# Designing a nanobody against a Sulfolobaceae selenoprotein

The target is a selenoprotein from Sulfolobaceae.

Target sequence: MHSVKIVYCRPCGYLDRAINLARDILAYFENVEVTLEQGKNGIFDVYLNGELIFSRYQEKRFPEHEEILKQIGKKVIIS

Starting nanobody, numbered sequentially: QVQLQESGGGLVQAGGSLRLSCAASGNTSKIYAMGWYRQAPGKEREFVAGIINEIINYADSVKGRFTISRDNAKNTVYLQMNSLKPEDTAVYYCAARLRYSPPAYWGQGTQVTVSS

Co-folded model of the target and the binder:
């Protein structure tokens, strides 16, 4: 079982973005769980098995779903 | 149950090409992911390429040289390996995951040897 955590700024209105990303992850992978964690201050971070794989702070944008699905897929396709 | 059979391995000179095939049989309608791993002597098995639903992934070491494809009518995936290097020498394993079936299924492997 692999885990994804999405930390999102609740007061910023990022909930729908976090939910939509989580929905795509769960639709593509049968062996992944997704956790949504509320944050603040403009955060939108994605972790895979505890490792940060995307940060809005670093990239200065929101993630495209395909780039996240590709990163997850490298770890979970067969394991 | 699903059975996987690899073919297409062999001996090839550096810079050459090989095409691996993996034929799936059994209850193949539930397969949602198929891919290739490889293992060189004394090393851990490593991911090479895979298809999950419609998303294709490659290991960085093979991007631009290897192409994975699928023929759903034949329940077969292919790995086209171009510009082969001696470091590509390994046993190549096909693997598959079925929906709602936790363990992955593995083939027996096919040897690829790249000589300089």
């Amino acid at each position: 079982m692999h885990s994804v955590k999405i930390v999102y700024c609740r007061p910023c209105g990022y909930l729908d973005r976090a939910i939509n990303l989580a929905r795509d992850i769960l639709a593509y992978f049968e062996n992944v769980e997704v956790t949504l964690e509320q944050g603040k201050n403009g955060i939108f971070d994605v972790y895979l098995n505890g490792e940060l794989i995307f940060s809005r702070y670093q990239e200065k944008r929101f993630p495209e779903h395909e780039e996240i699905l590709k990163q997850i897929g490298k770890k979970v396709i067969i394991s | 149950q699903v059975q996987l059979q690899e073919s297409g391995g062999g001996l090839v000179q550096a810079g050459g090409s090989l095409r691996l095939s993996c034929a799936a049989s059994g209850n193949t309608s539930k397969i949602y992911a198929m891919g290739w791993y490889r293992q060189a002597p004394g090393k851990e098995r490593e991911f090479v390429a895979g298809i999950i639903n419609e998303i294709i992934n490659y290991a960085d070491s093979v991007k631009g040289r290897f192409t994975i494809s699928r023929d759903n009518a034949k329940n077969t995936v292919y790995l086209q390996m171009n510009s082969l290097k001696p470091e590509d020498t390994a046993v190549y394993y096909c693997a598959a995951r079925l929906r709602y079936s936790p363990p992955a299924y593995w083939g027996q492997g096919t040897q690829v040897t790249v000589s300089s």

All structures and binding outcomes here come from computation, and none has been measured.

## 1. Y32V/G50T/R97T

Y32V/G50T/R97T is predicted to be deleterious. It changes one residue in each CDR, but neither this mutant nor the starting nanobody docks convincingly, so contacts cannot explain the difference. The start remains the running best.

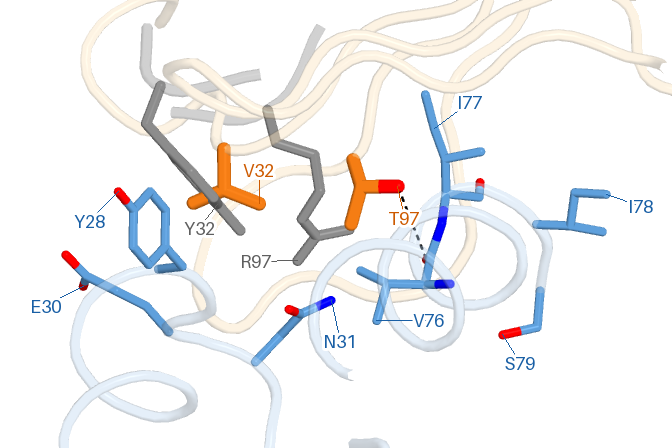
R97T and Y32V near target Glu30, Asn31 and Ile77, with old side chains gray, new ones orange and target residues blue. The close-ups each come from a single predicted structure, whose polar contacts are dashed; the text goes by what most predictions agree on, which may be fewer bonds.

## 2. I55L

I55L, in CDR2, is predicted to be beneficial and becomes the running best. The nanobody now has a defined pose, with its Leu55 against target Tyr28, Glu66, Leu69 and Lys70. Leucine branches farther from the backbone than isoleucine, which may suit this helical patch of aromatic and aliphatic carbon.

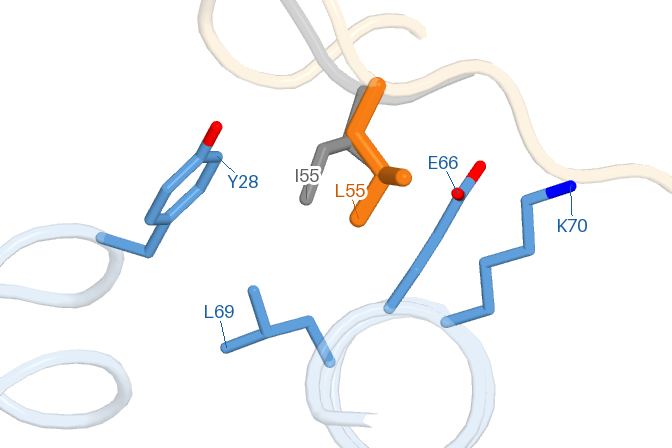
I55L with target Tyr28, Glu66, Leu69 and Lys70.

## 3. N57S/Y100G

N57S/Y100G is predicted to be deleterious and is dropped. In CDR2, Ser57 keeps asparagine's hydrogen bond to the target's Lys70 backbone but loses its packing on Lys70 and Lys74. In CDR3, Gly100 keeps a backbone hydrogen bond to target Glu30 but lacks tyrosine's packing there. Framework Tyr37 also leaves target Ile77. Lost packing is a plausible cause.

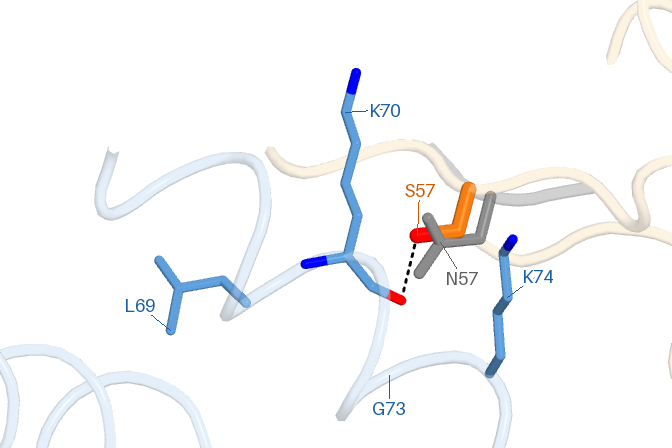
N57S beside target Lys70, Gly73 and Lys74.

## 4. N53Q/Y100G

The prediction for N53Q/Y100G is deleterious, so the running best stands. CDR2's Gln53 still packs on target Tyr28 and adds a hydrogen bond to the Ala27 backbone. However, Gly100 again gives up packing on target Glu30, and binder Phe47, Ile52 and Leu55 each lose a contact. Y100G, shared with mutant 3, is the natural suspect.

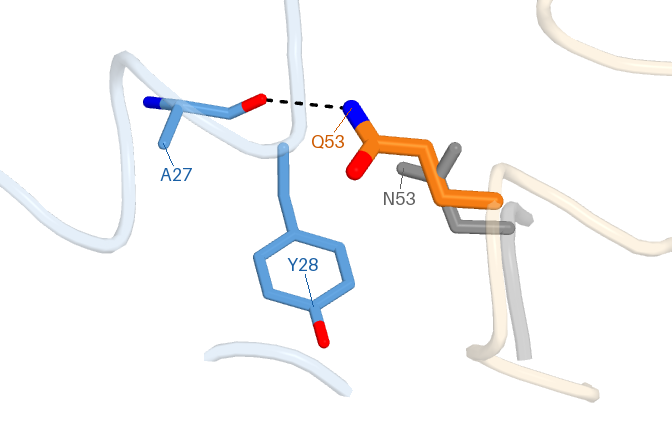
N53Q with target Ala27 and Tyr28.

## 5. I52V/I56K/N57S

This CDR2 triple, I52V/I56K/N57S, is predicted to be beneficial and is carried forward. The smaller Val52 retains target Phe29 but loses Gly73 and Ile77. Lys56, like the isoleucine before it, only grazes target Lys70. Ser57 holds the bond to that lysine's backbone and packs on target Lys74.

Contacts mostly shrink, so they do not explain the gain. Serine is evidently acceptable here, which casts more suspicion on Y100G in mutant 3.

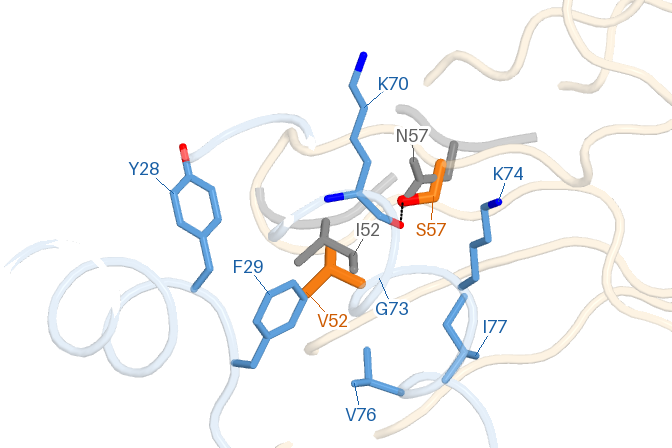
I52V and N57S near target Phe29, Lys70, Lys74 and Ile77.

## 6. Y32H/R99H/A104V

Y32H/R99H/A104V is predicted to be beneficial, giving a new running best. In CDR1, His32 stays on target Glu30 and bonds to the Tyr28 backbone, giving up tyrosine's Phe29 packing and its bonds to Glu30 and Asn31. In CDR3, His99 adds a hydrogen bond to target Glu30, where arginine only packed, and Val104 offers target Ile78 more hydrophobic surface than alanine.

Binder Ala33 and Phe47 gain target Ile77, and Tyr37 bonds to target Ser79, though other contacts lapse. No single mutation can take the credit.

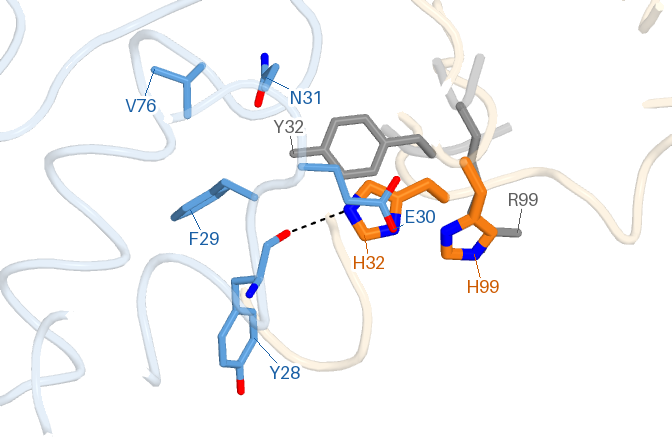
Y32H and R99H beside target Tyr28, Phe29, Glu30 and Asn31.

## 7. N53Y/L98R

N53Y/L98R is predicted to be strongly deleterious and is discarded. Binder Asn53 and Leu98 only brush target Tyr28 and Glu30, respectively, yet replacing them leaves no reliable pose. The larger side chains may crowd the site or reshape their loops.

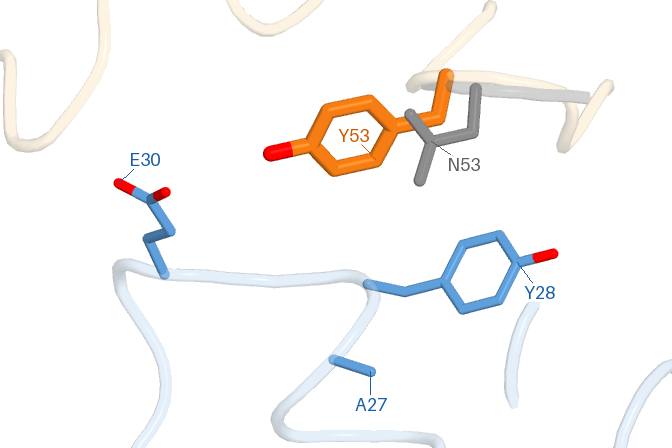
N53Y near target Ala27, Tyr28 and Glu30.

## 8. V52I/Y100V

For V52I/Y100V, the predicted effect is strongly deleterious, and neither mutation is kept. In the running best, Val52 packs on target Ile77, while Tyr100 packs and bonds at target Glu30. The mutant has no dependable pose. Earlier designs dock with Ile52, so losing the tyrosine is the likelier problem.

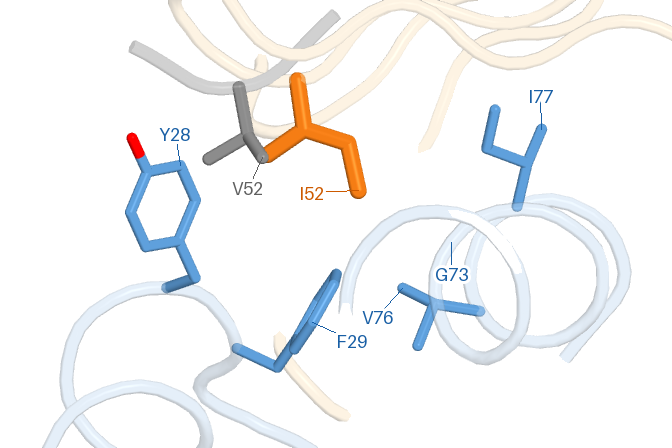
V52I near target Phe29, Gly73 and Ile77.

## 9. L55W/A96M

L55W/A96M is predicted to be strongly deleterious and is set aside. Trp55 keeps leucine's target partners (Tyr28, Phe29, Leu69 and Lys70), adds Gly73 and Ile77, and both packs on and bonds to Glu66. CDR3's Met96 loses alanine's faint touch on target Ile78.

Meanwhile, binder Ser57 loses its bond to the target's Lys70 backbone and its packing on Gly73, and binder Ala33 leaves target Ile77. The bulky indole may win contacts by displacing its neighbors, although methionine could also be responsible.

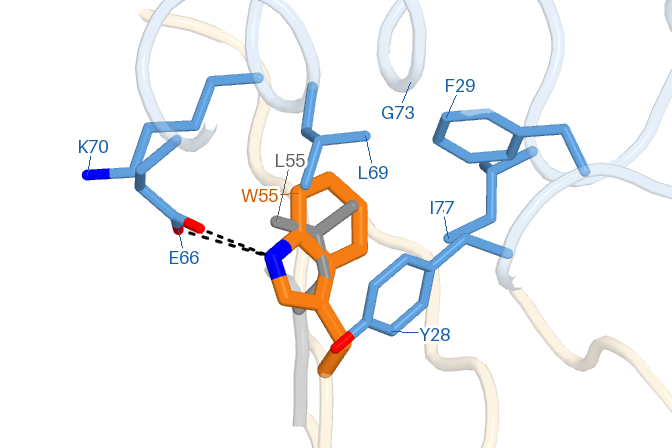
L55W among target Tyr28, Phe29, Glu66, Leu69, Lys70 and Ile77.

## 10. N53Q/E54D

N53Q/E54D is predicted to be beneficial and takes over as the running best. Where asparagine hardly reaches target Tyr28, the longer Gln53 packs on it and bonds to the Ala27 backbone. Glu54 has no consistent partner, whereas the shorter Asp54 hydrogen-bonds to target Tyr28. Both lengths seem better matched to this helix end.

Elsewhere, binder Ala95 gains target Ile78, Phe47 loses target Ile77, and Lys63 is no longer near the like-charged target Lys74.

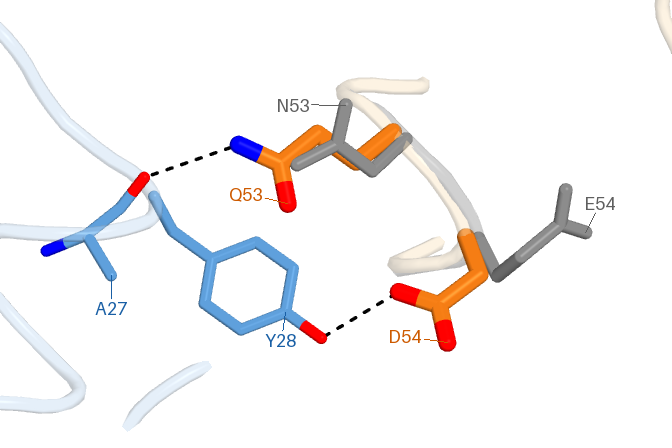
N53Q and E54D with target Ala27 and Tyr28.

## 11. G50N/S57G

G50N/S57G, both in CDR2, is predicted to be strongly deleterious and goes no further. Binder Gly50 lies just within reach of target Ile77, while Ser57 bonds to the target's Lys70 backbone and packs on Lys70, Gly73 and Lys74. The mutant cannot be placed with confidence. Asparagine may not fit at 50, and glycine removes the hydroxyl at 57.

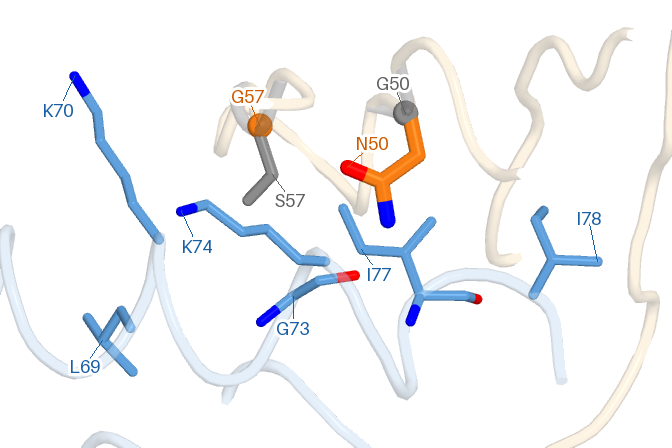
S57G and G50N laid onto the earlier design's pose, near target Lys70, Gly73, Lys74 and Ile77.

## 12. V52I/H99R/V104A

Reverting three positions with V52I/H99R/V104A is predicted to be deleterious, so the running best is unchanged. Ile52 adds target Tyr28 and Phe29 to valine's Ile77 contact. Arg99 replaces histidine's hydrogen bond and packing at target Glu30 with a salt bridge, and binder Arg97 gains a bond to the target's Ile77 backbone. Ala104, however, nearly loses target Ile78.

Packing at 99 and 104 may be worth more than a salt bridge, which must pay a desolvation cost.

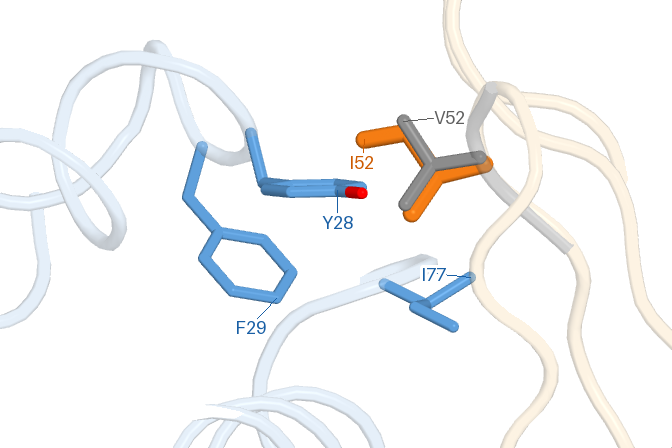
V52I with target Tyr28, Phe29 and Ile77.

## 13. D54A/Y58D/R97W

D54A/Y58D/R97W is predicted to be strongly deleterious and is not retained. No credible pose remains. Alanine cannot make Asp54's bond to target Tyr28, and position 58 loses a ring that skims target Lys74. CDR3's Arg97 packs on target Asn31 and bonds to the Ile78 and Ser79 backbone, a reach that rigid tryptophan is unlikely to copy.

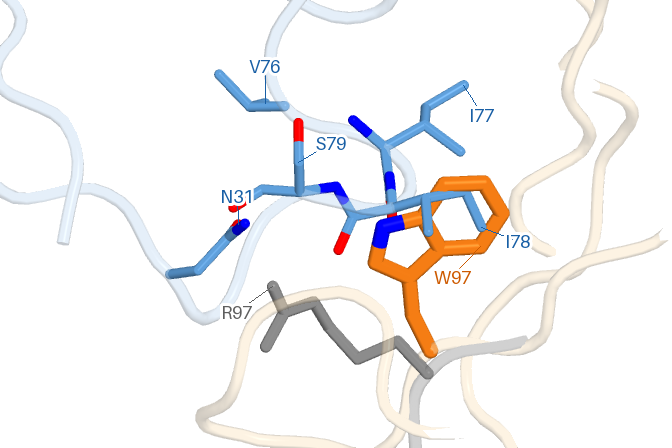
R97W laid onto the earlier design's pose, near target Asn31, Ile77, Ile78 and Ser79.

## 14. L55H/S57D/Y100I

The predicted result of L55H/S57D/Y100I is strongly deleterious, and the running best stays. With three contact residues changed, docking becomes uncertain. His55 is more polar than the leucine lying on target Tyr28, Phe29 and Leu69. Asp57 normally cannot donate a side-chain hydrogen bond to the target's Lys70 backbone, and Ile100 removes the ring packed on target Glu30. Any of these could contribute.

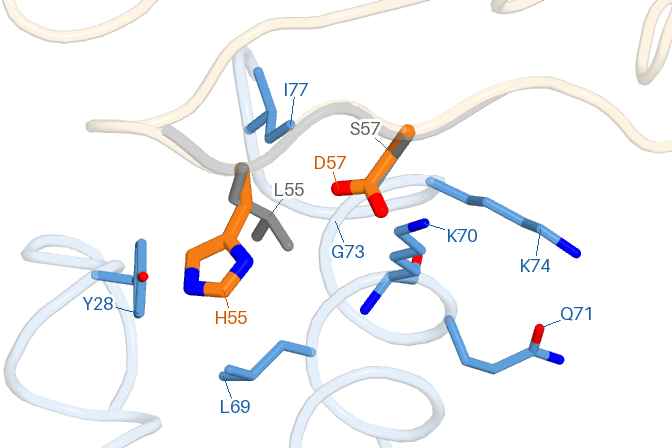
L55H and S57D laid onto the earlier design's pose, near target Tyr28, Leu69, Lys70 and Lys74.

## 15. H32Y/P103V

H32Y/P103V is predicted to be beneficial and is adopted. Tyr32 gives up histidine's bond to the target's Tyr28 backbone but packs across Phe29, Glu30 and Asn31, bonding to Asn31 and the Glu30 backbone. Neither proline nor valine at CDR3 position 103 makes lasting target contact.

Binder Val52 shifts from target Ile77 to Phe29, and Tyr37 replaces Ala33 on target Ile77. Tyrosine's wider coverage could explain the gain, but Val103 may act through loop shape.

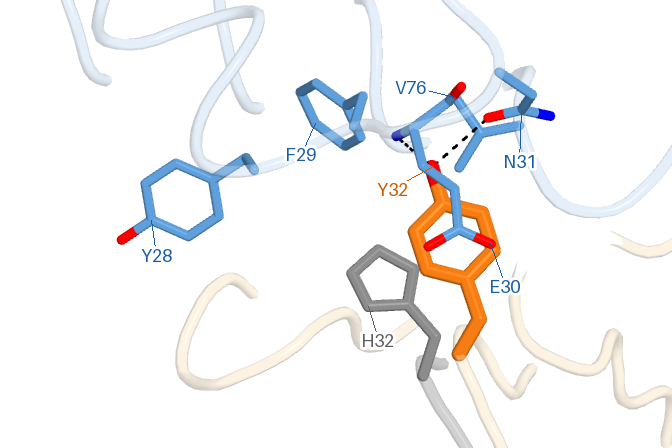
H32Y with target Tyr28, Phe29, Glu30 and Asn31.

## 16. Y32T/A95V

Y32T/A95V is predicted to be strongly deleterious and is rejected. Thr32 loses all of tyrosine's contacts with target Phe29, Glu30 and Asn31, probably because it is too short. CDR3's Val95 packs on target Ile78, whereas alanine only grazes Ile77. Binder Val104 also moves from target Ile77 to Ile78, and Tyr37 loses Ile77. The loss at 32 looks like the larger cost.

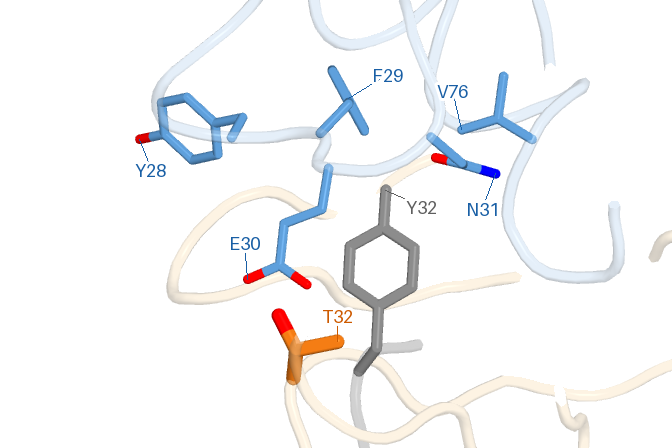
Y32T near target Phe29, Glu30 and Asn31.

## What the predictions favor

The overall best is mutant 15, which has a confidently modelled interface and is predicted to bind far better than the start. It carries I52V/N53Q/E54D/I55L/I56K/N57S/R99H/P103V/A104V.

Final sequence: QVQLQESGGGLVQAGGSLRLSCAASGNTSKIYAMGWYRQAPGKEREFVAGIVQDLKSYADSVKGRFTISRDNAKNTVYLQMNSLKPEDTAVYYCAARLHYSPVVYWGQGTQVTVSS

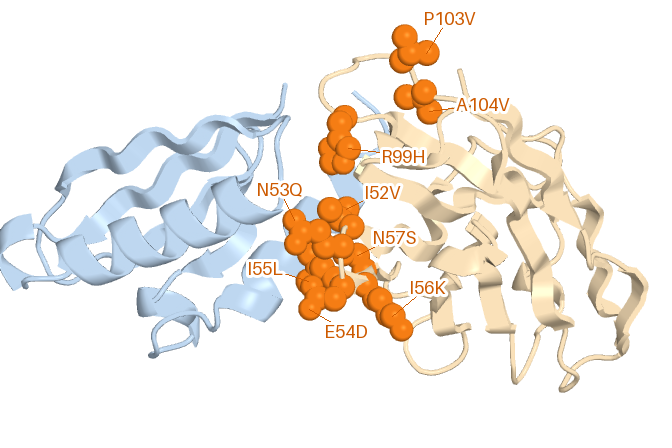
The final complex, with the target pale blue, the binder pale orange and side chains that differ from the start as orange spheres.

On the target's helices, the predictions favor leucine at binder position 55, the only change tested alone, against Tyr28, Leu69 and Lys70. Binder Val52 covers target Phe29, while Gln53 and Asp54 supply hydrogen bonds at target Ala27 and Tyr28. Position 57 suits a small hydrogen-bond donor such as serine, facing the target's Lys70 backbone, and framework Asp60 forms a salt bridge with target Lys74.

Around the target's Glu30 loop, they favor rings that both pack and bond: binder Tyr32 (histidine is tolerated), His99 and Tyr100. At the target's Ile77 and Ile78, they favor hydrophobic cover from binder Tyr37, Val104 and Trp106, with Arg97 bonding to the target backbone.

They discourage small side chains at binder position 32, replacing Tyr100 or Arg97, tryptophan or histidine at 55, and glycine or aspartate at 57. Each of these warnings comes from combined mutations, so individual blame is inferred. Extra contacts alone do not guarantee better predicted binding, as mutants 9 and 12 show.